The target is a C39 family peptidase from Micromonospora, possibly a single domain of it: MAAQAGSASTAVPAVAQQADKRSANSVRDYTFQAQPNIYYCGPASTRIALSAKGKIKSQDELADKLGTTFAGTASAFDITRVLNSELGEDVYKTGEIPNDTASEDEVQRLKSDLRKAIDENRIPVVNVIGSATDADGTPRSFPVGHYLTVVGYEDDGNKVKLADPWQPVGDGTYWIAVDELASWAASRGYSA

The starting design is a minibinder of 64 residues: MTEKEKKEAKAALLKRKLAKTKNQLEAMEVLAEAGISKKSEIPEELHEFYEKKSKEFLEAYKKI

Backbone model:
């Protein structure tokens, strides 16, 4: 004989629902310029992002505003500060992935933030460190850290297109799974 | 020496030292010895020279 205990039903709040159902999108109108040296990934990524809004600044000017030294650009907070200052509006926000691994919630937040930014014609900048494998199986490694940009997504945001100022391939773009990108950004963060 | 002549001599010495460097790390050491931590602190007359040199170091590094 089975005893049936009443179960409390739990409603999922409507605020937790994903707002956008678009499967794929991209920012098509941007200007790619590769970094001119090993420490300008921040300025180069910021330049790519600003170009999507029709603002063209030199990497040297952006380096000065970012506080870039021969040790690179300090944090995604600096990226956010300069992007919003150049745009004259507070549209970029800094997201952090503070531990050595990305939690499931952080992966989903990154995915949501990237989709929203792309849908609003904003190019996110992501700070990565260590090694990752792109969607084609190609290893990518920046042991001391790197900045790169997200210019598109497919598969409901599960796969994203990077425009990487390191320019490891011809047009600087390659695809990566969003959970792999979140892991690559662990201990760092992003501006979106 | 005038202040102008001192400045020119320092820039010439810096250029000669940078010309001998083989990679970005060596260039950063030369720059650090001169008290320079970012590009805007490099004498402007050397910017084109340094840009070419640092680009060459980047391309060489990418081939490793």
């Amino acid at each position: 004989m089975a005893a049936q205990a009443g179960s409390a039903s739990t409603a999922v709040p409507a605020v937790a629902q994903q707002a956008d159902k678009r499967s794929a999108n991209s920012v098509r109108d941007y200007t790619f310029q590769a970094q001119p040296n090993i420490y300008y990934c921040g300025p180069a990524s910021t330049r790519i992002a600003l170009s999507a809004k029709g603002k063209i600044k030199s990497q040297d000017e952006l380096a000065d505003k970012l506080g870039t030294t021969f040790a690179g650009t300090a944090s995604a907070f600096d990226i956010t500060r300069v992007l919003n200052s150049e745009l004259g509006e507070d549209v970029y926000k800094t997201g952090e992935i503070p531990n050595d691994t990305a939690s499931e919630d952080e992966v989903q937040r990154l995915k949501s933030d990237l989709r929203k930014a792309i849908d609003e014609n904003r190019i996110p900048v992501v700070n990565v460190i260590g090694s990752a494998t792109d969607a084609d199986g190609t290893p990518r490694s920046f042991p001391v850290g790197h900045y790169l940009t997200v210019v598109g997504y497919e598969d409901d945001g599960n796969k994203v297109k990077l425009a990487d100022p390191w320019q490891p391939v011809g047009d600087g773009t390659y695809w990566i799974a969003v959970d792999e990108l979140a892991s690559w950004a662990a201990s760092r963060g992003y501006s979106a | 020496m005038t202040e102008k002549e001192k400045k020119e001599a320092k820039a010439a010495l810096l250029k000669r030292k940078l010309a001998k460097t083989k990679n970005q790390l060596e260039a950063m050491e030369v720059l650090a010895e001169a008290g320079i931590s970012k590009k805007s602190e490099i004498p402007e007359e050397l910017h084109e020279f340094y840009e070419k040199k640092s680009k060459e170091f980047l391309e060489a590094y990418k081939k490793i």

The site consists mostly of target loops. One presents Phe70, which meets the binder's Met28, Leu31, Ile36, Ile42 and Tyr50. Two others present Pro36 to Tyr39 and Trp166, which lie against binder helix 3. A target helix adds the acidic Asp60 and Asp64, near the binder loop that joins helices 2 and 3. All structures and binding effects described here are computed predictions, not measurements.

## Mutant 1: L58H

L58H, in helix 3, is predicted to be damaging. The binder's Leu58 rests against target Pro36, Asn37, Ile38 and Trp166, whereas the histidine mutant finds no reliable placement. A polar imidazole probably suits this largely nonpolar patch less well than leucine. The starting design remains the running best.

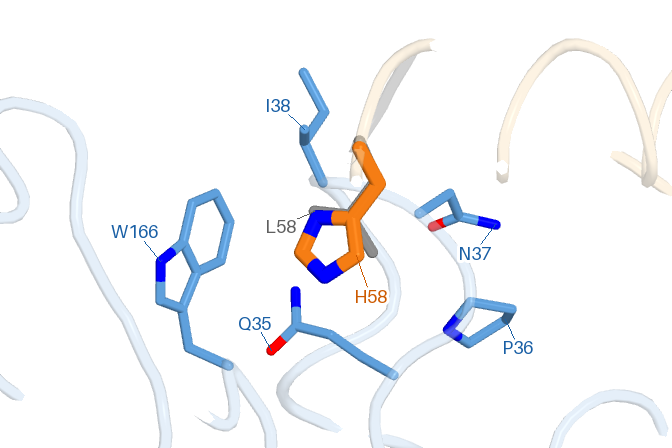
L58H, with the old side chain in gray, the new one in orange, and target Gln35, Pro36, Asn37, Ile38 and Trp166 in blue. Only one of the repeated predictions is pictured each time, with dashes for its possible hydrogen bonds; some don't hold up in repeat predictions, and the text doesn't count them.

## Mutant 2: the loop and position 58

With I36Y, S37M, S40Y and L58Q, computed binding goes down sharply. Binder Ile36 and Ser37 originally engage target Phe70, and Ser40 grazes target Asp64; afterwards the docking is uncertain. Three larger loop residues may crowd the interface, and glutamine again brings polarity beside target Trp166, but these effects cannot be separated.

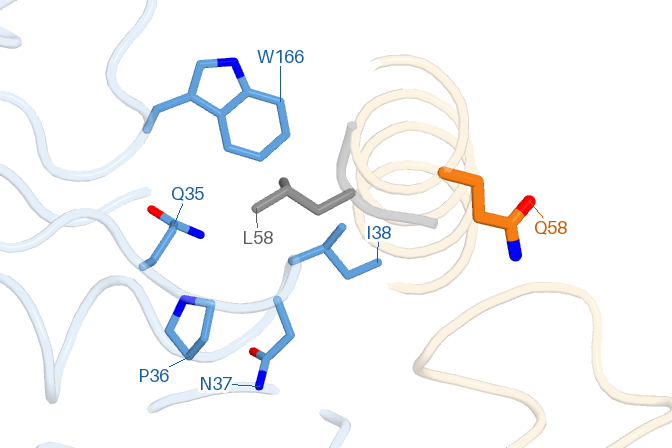
L58Q, overlaid on the earlier pose, beside target Pro36, Asn37, Ile38 and Trp166.

## Mutant 3: L31Y

L31Y, in helix 2, makes the design far more likely to bind, by the model. Both leucine and tyrosine lie against target Phe70. Contact between two aromatic rings may help, though the unchanged partner leaves the size of the gain unexplained. This mutant becomes the running best.

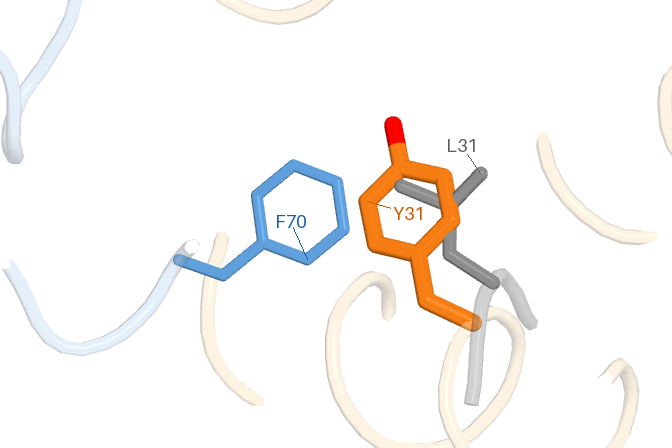
L31Y beside target Phe70.

## Mutant 4: three aromatics and a lysine

The mutant carrying Y31H, K38I, Y50V and F57Y underperforms badly in silico. In the running best, Tyr31 and Tyr50 both touch target Phe70, and Tyr50 hydrogen-bonds to target Tyr39, while Lys38 and Phe57 are peripheral. The mutant has no dependable pose. Valine lacks both the reach and the hydroxyl of Tyr50, which is one plausible cause.

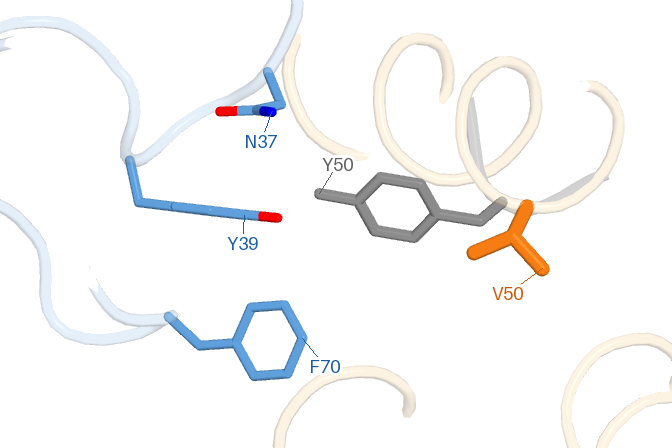
Y50V, overlaid on the earlier pose, with target Asn37, Tyr39 and Phe70.

## Mutant 5: the loop and position 54

Together, I36V, S37A, K38E and S54G are predicted to be severely damaging. The binder loop holds target Phe70 through the Ile36 side chain and Ser37 backbone, but no clear arrangement survives the swaps. Glycine may loosen helix 3, and the charge reversal at binder position 38 may be unwelcome near an acidic surface.

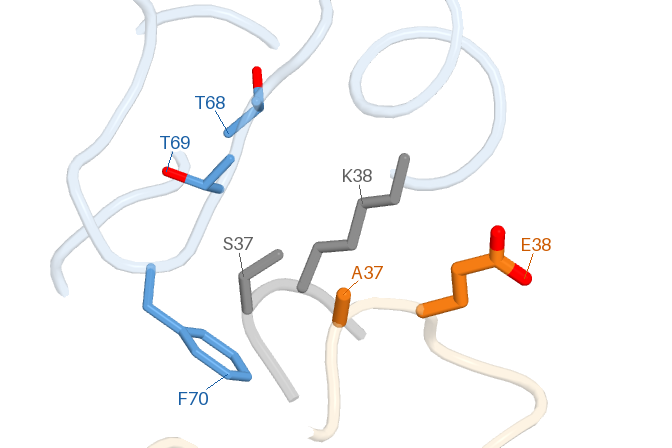
S37A and K38E, overlaid on the earlier pose, with target Thr68, Thr69 and Phe70.

## Mutant 6: helices 2 and 3

With Q24H, S54A and K62R, the modelled interface improves. Binder His24 keeps the glutamine's contact with target Tyr39 and also reaches Phe70, packing against it and hydrogen-bonding to its backbone. Arg62 retains the lysine's packing and backbone hydrogen bond at target Trp166, gives up the bond to Gln167 and gains contact with Pro168. Ala54, like serine, only skims target Pro36 and Asn37, but may steady its helix.

Elsewhere, binder Met28 now meets target Ala71, and binder Tyr50 settles against target Tyr39. Fuller packing plausibly explains the gain, although no swap can claim it alone. All three are carried forward.

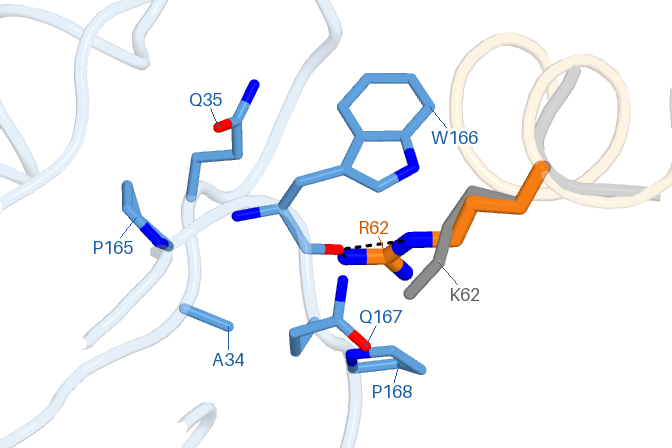
K62R with target Pro165, Trp166, Gln167 and Pro168.

## Mutant 7: positions 31, 36, 38 and 47

Computed binding goes up with Y31L, I36L, K38R and H47K. The restored Leu31 still contacts target Phe70, while Leu36 touches it more lightly than isoleucine does. Arg38 extends the lysine's glancing contacts to target Asp64 and Gly67, and binder position 47 has no lasting partner before or after.

These contacts do not readily explain the gain, though extra positive charge may suit the acidic site. The four swaps enter the running best, so tyrosine at position 31 is dispensable in this setting.

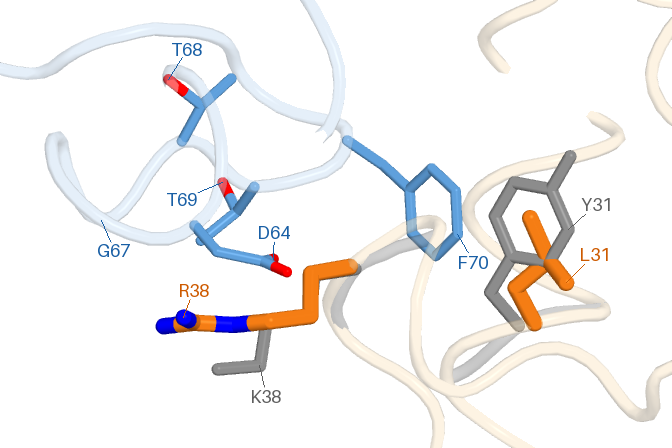
K38R and Y31L with target Asp64, Gly67, Thr68, Thr69 and Phe70.

## Mutant 8: Y61L

Y61L, near the end of helix 3, makes the modelled interface deteriorate greatly. Binder Tyr61 spans target Ile38 and Trp166, whereas leucine reaches only Trp166. Binder Phe57 picks up contact with that isoleucine, but His24 loses its packing and hydrogen bond at target Phe70, and Met28 parts from target Ala71. The long aromatic side chain seems to help seat the whole binder, including helix 2.

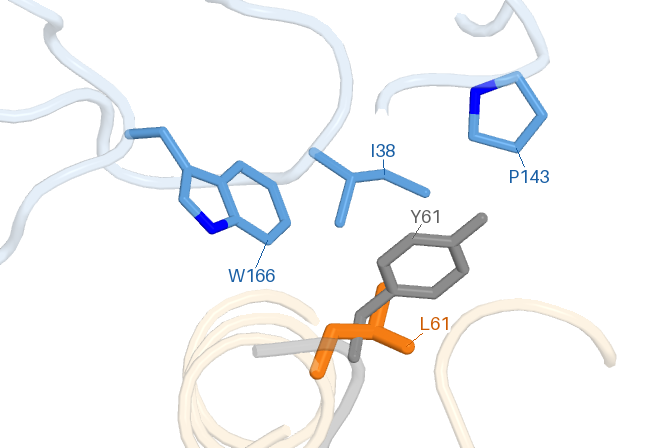
Y61L with target Ile38, Pro143 and Trp166.

## Mutant 9: positions 31, 50 and 62

L31I, Y50W and R62K leave the design much less likely to bind, by the model. The original residues engage target Phe70, Tyr39, Trp166 and Pro168; the mutant cannot be placed with confidence. Since Lys62 serves in earlier designs, suspicion falls more on the β-branched isoleucine and on tryptophan, which is bulkier than Tyr50 and lacks its hydroxyl.

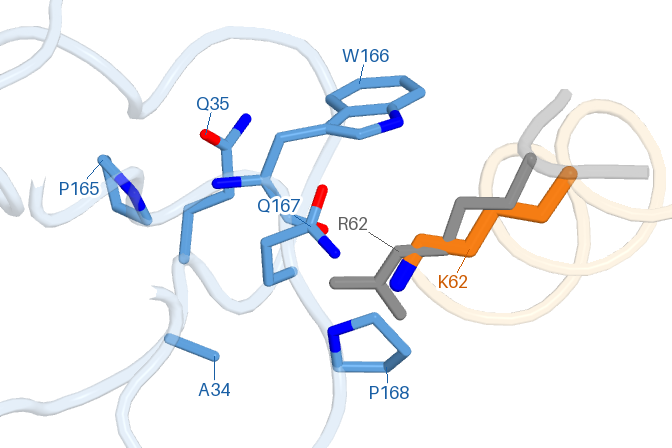
R62K, overlaid on the earlier pose, with target Trp166, Gln167 and Pro168.

## Mutant 10: S40F

The single loop swap S40F is predicted to be highly damaging. In the running best, Ser40 hydrogen-bonds to target Asp64, and with phenylalanine no settled complex emerges. The ring cannot replace that bond and would put nonpolar bulk beside a carboxylate. A need for a small residue here would also fit the result of mutant 2, which includes S40Y.

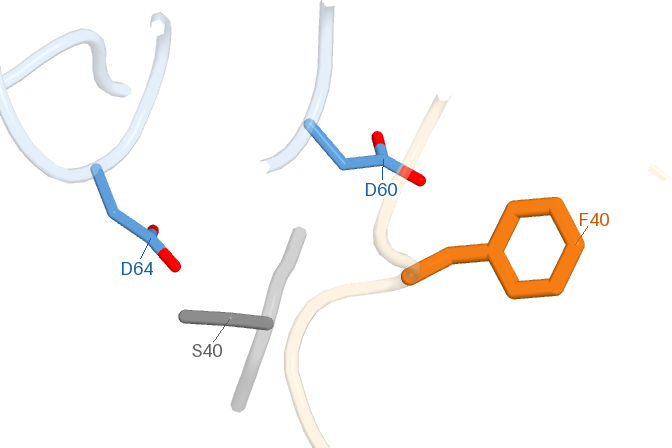
S40F, overlaid on the earlier pose, with target Asp60 and Asp64.

## Mutant 11: three basic residues and an alanine

With R38Y, K39Y, A54S and R62I, computed binding goes down steeply. The binder's new Tyr38 leans on target Thr69, and Ser54 stays marginal. However, replacing Lys39 removes the salt bridge to target Asp60, and Ser40 loses its bond to target Asp64. Ile62 only brushes target Trp166, without the arginine's hydrogen bond. Losing polar anchors in two regions probably outweighs the added packing.

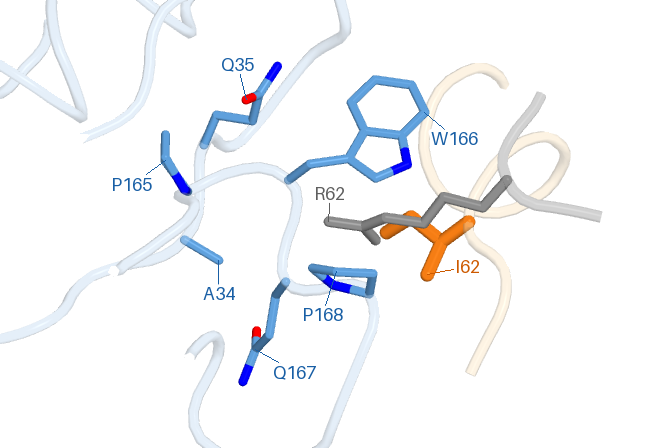
R62I with target Trp166, Gln167 and Pro168.

## Mutant 12: helix 2 and position 37

The combination of H24L, M28L and S37Q strongly underperforms in silico. Binder His24 and Met28 together cover target Ile38, Tyr39, Phe70 and Ala71, and the mutant's position is left unresolved. Leucine cannot reproduce a histidine side chain's hydrogen bond, and it is shorter and less adaptable than methionine, so either helix swap could contribute.

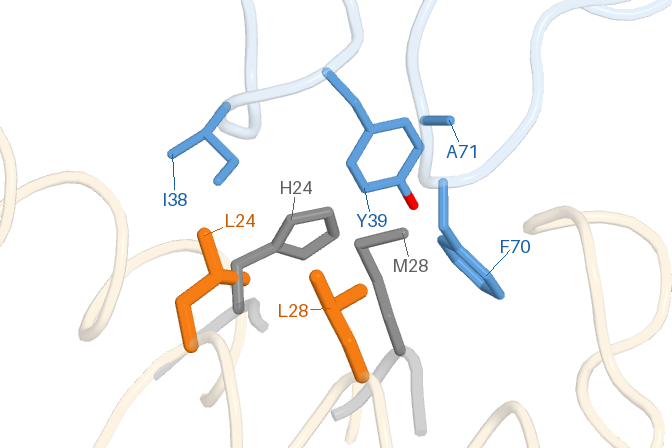
H24L and M28L with target Ile38, Tyr39, Phe70 and Ala71.

## Mutant 13: position 36 and helix 3

The modelled interface deteriorates severely with L36E, F57L, L58E and R62Q. Binder Leu36 and Phe57 make only light contacts, while Leu58 and Arg62 both press on target Trp166. No convincing pose remains. Placing a carboxylate in the nonpolar seat of Leu58 is a likely cost, in keeping with the other polar replacements there.

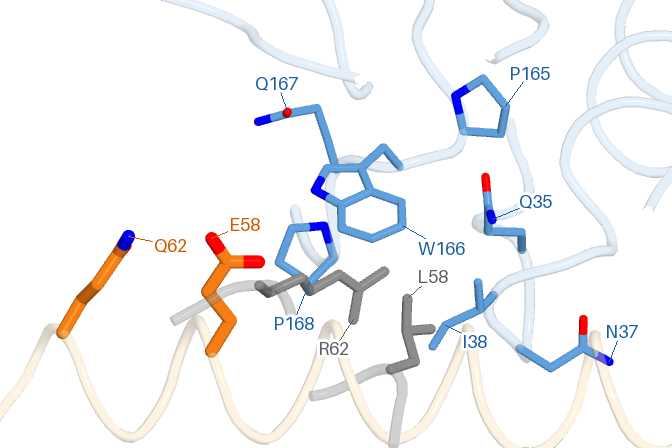
L58E and R62Q, overlaid on the earlier pose, with target Ile38, Trp166 and Pro168.

## Mutant 14: positions 39, 54 and 62

By the model, a design with K39L, A54P and R62E is far less likely to bind. It lacks the lysine that pairs with target Asp60 and the arginine that bonds to the backbone of target Trp166, and its docking is poorly defined. Proline may also distort helix 3, so folding as well as recognition could suffer.

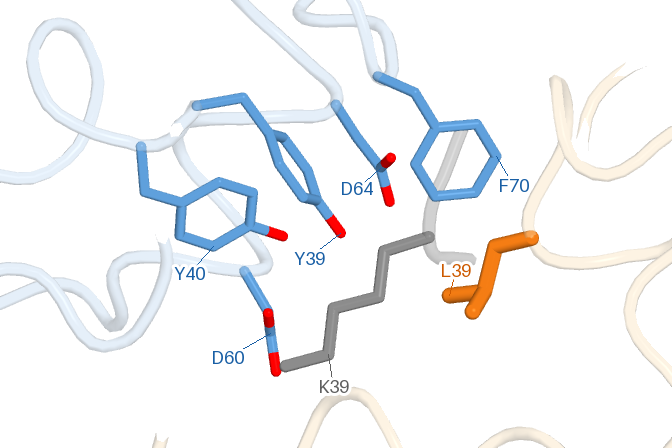
K39L, overlaid on the earlier pose, with target Tyr39, Tyr40, Asp60 and Asp64.

## Mutant 15: S37Q

On its own, S37Q is predicted to be tolerated, with little change either way. Glutamine keeps the serine's hydrogen bond to target Phe70, presumably because that bond joins the two backbones. This points to the helix 2 swaps as the likelier trouble in mutant 12. The running best keeps Ser37.

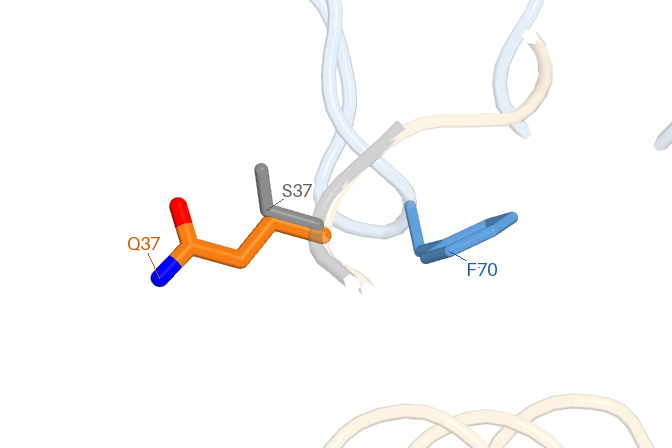
S37Q beside target Phe70.

## Mutant 16: position 38 and helix 3

R38V, Y50V, F57W and L58R send computed binding far down. The mutant has no trustworthy placement, and it gives up both Tyr50, which links target Tyr39 and Phe70, and Leu58, which fits against target Ile38 and Trp166. A short valine and a charged arginine look like poor substitutes, although the two peripheral swaps may add to the loss.

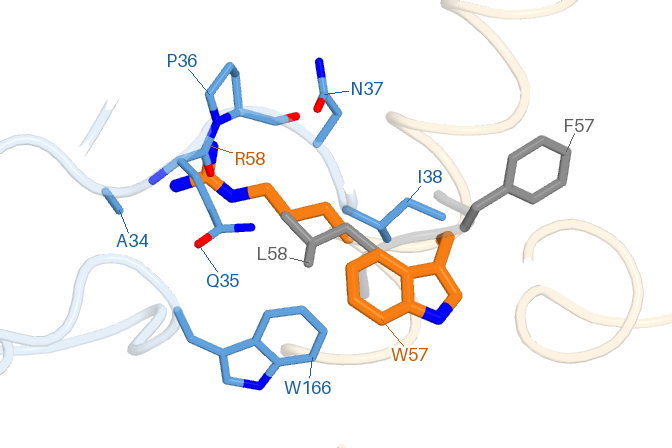
L58R and F57W with target Pro36, Asn37, Ile38 and Trp166.

## Mutant 17: positions 31, 36 and 38

With L31F, L36F and R38I, the design underperforms in silico by a wide margin. All three original residues border target Phe70, with Leu31 in firmest contact, and the new contacts cannot be assigned. The earlier gain with Tyr31 argues against a simple ban on rings. Two added rings may crowd each other, or the loss of the arginine's charge may matter.

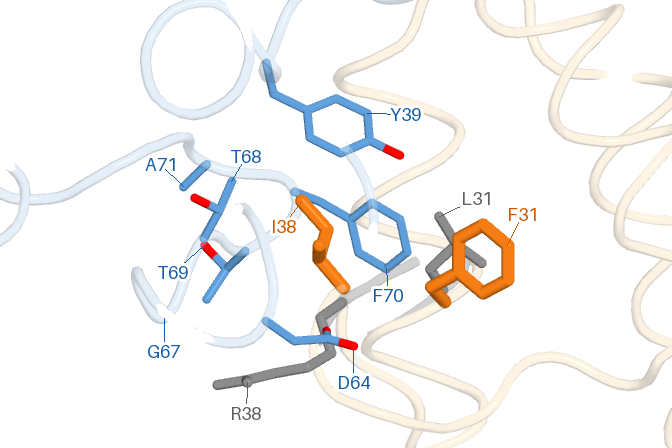
R38I and L31F, overlaid on the earlier pose, with target Asp64, Thr69 and Phe70.

## Mutant 18: L31M

L31M leaves computed binding essentially unchanged. Methionine lies against target Phe70 as leucine does, suggesting that a flexible nonpolar chain of similar size can do the same job. The swap is not carried forward.

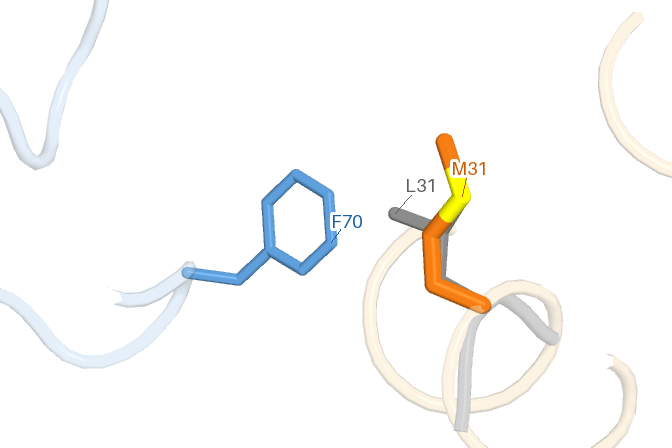
L31M beside target Phe70.

## What the target favors

The best design overall is mutant 7, which carries Q24H, I36L, K38R, H47K, S54A and K62R relative to the start. It far outperforms the starting design in silico, and its interface is predicted with confidence.

Its sequence is: MTEKEKKEAKAALLKRKLAKTKNHLEAMEVLAEAGLSRKSEIPEELKEFYEKKAKEFLEAYRKI

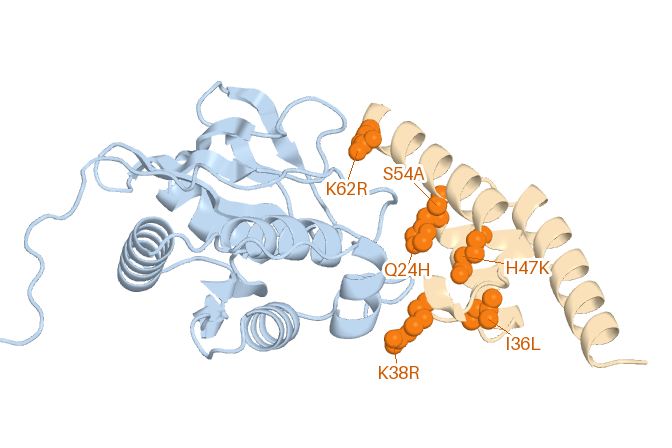
The final complex, with the target in pale blue, the binder in pale orange and the side chains that differ from the start as orange spheres.

The predictions favor a binder that surrounds target Phe70 with nonpolar and aromatic side chains: Met28, Leu31, Ile42 and Tyr50. His24 adds a hydrogen bond to the Phe70 backbone, and Tyr50 another to target Tyr39. Binder position 31 accepts leucine, methionine or, in the starting context, tyrosine, while position 37 works through its backbone and takes serine or glutamine.

Against target Ile38 and Trp166, they favor nonpolar Leu58 and the long reach of Tyr61, with Arg62 donating a hydrogen bond to the Trp166 backbone. At the acidic helix, they favor a positive residue at binder position 39 for target Asp60 and a small hydrogen-bond donor at position 40 for target Asp64.

Single swaps give the clearest predicted warnings, against polarity at binder position 58, a shorter aliphatic residue at 61 and bulk at 40. Combined swaps suggest, less firmly, that one should also avoid replacing His24, Met28 or Tyr50, removing the positive charges at 38, 39 and 62, or putting glycine or proline into helix 3.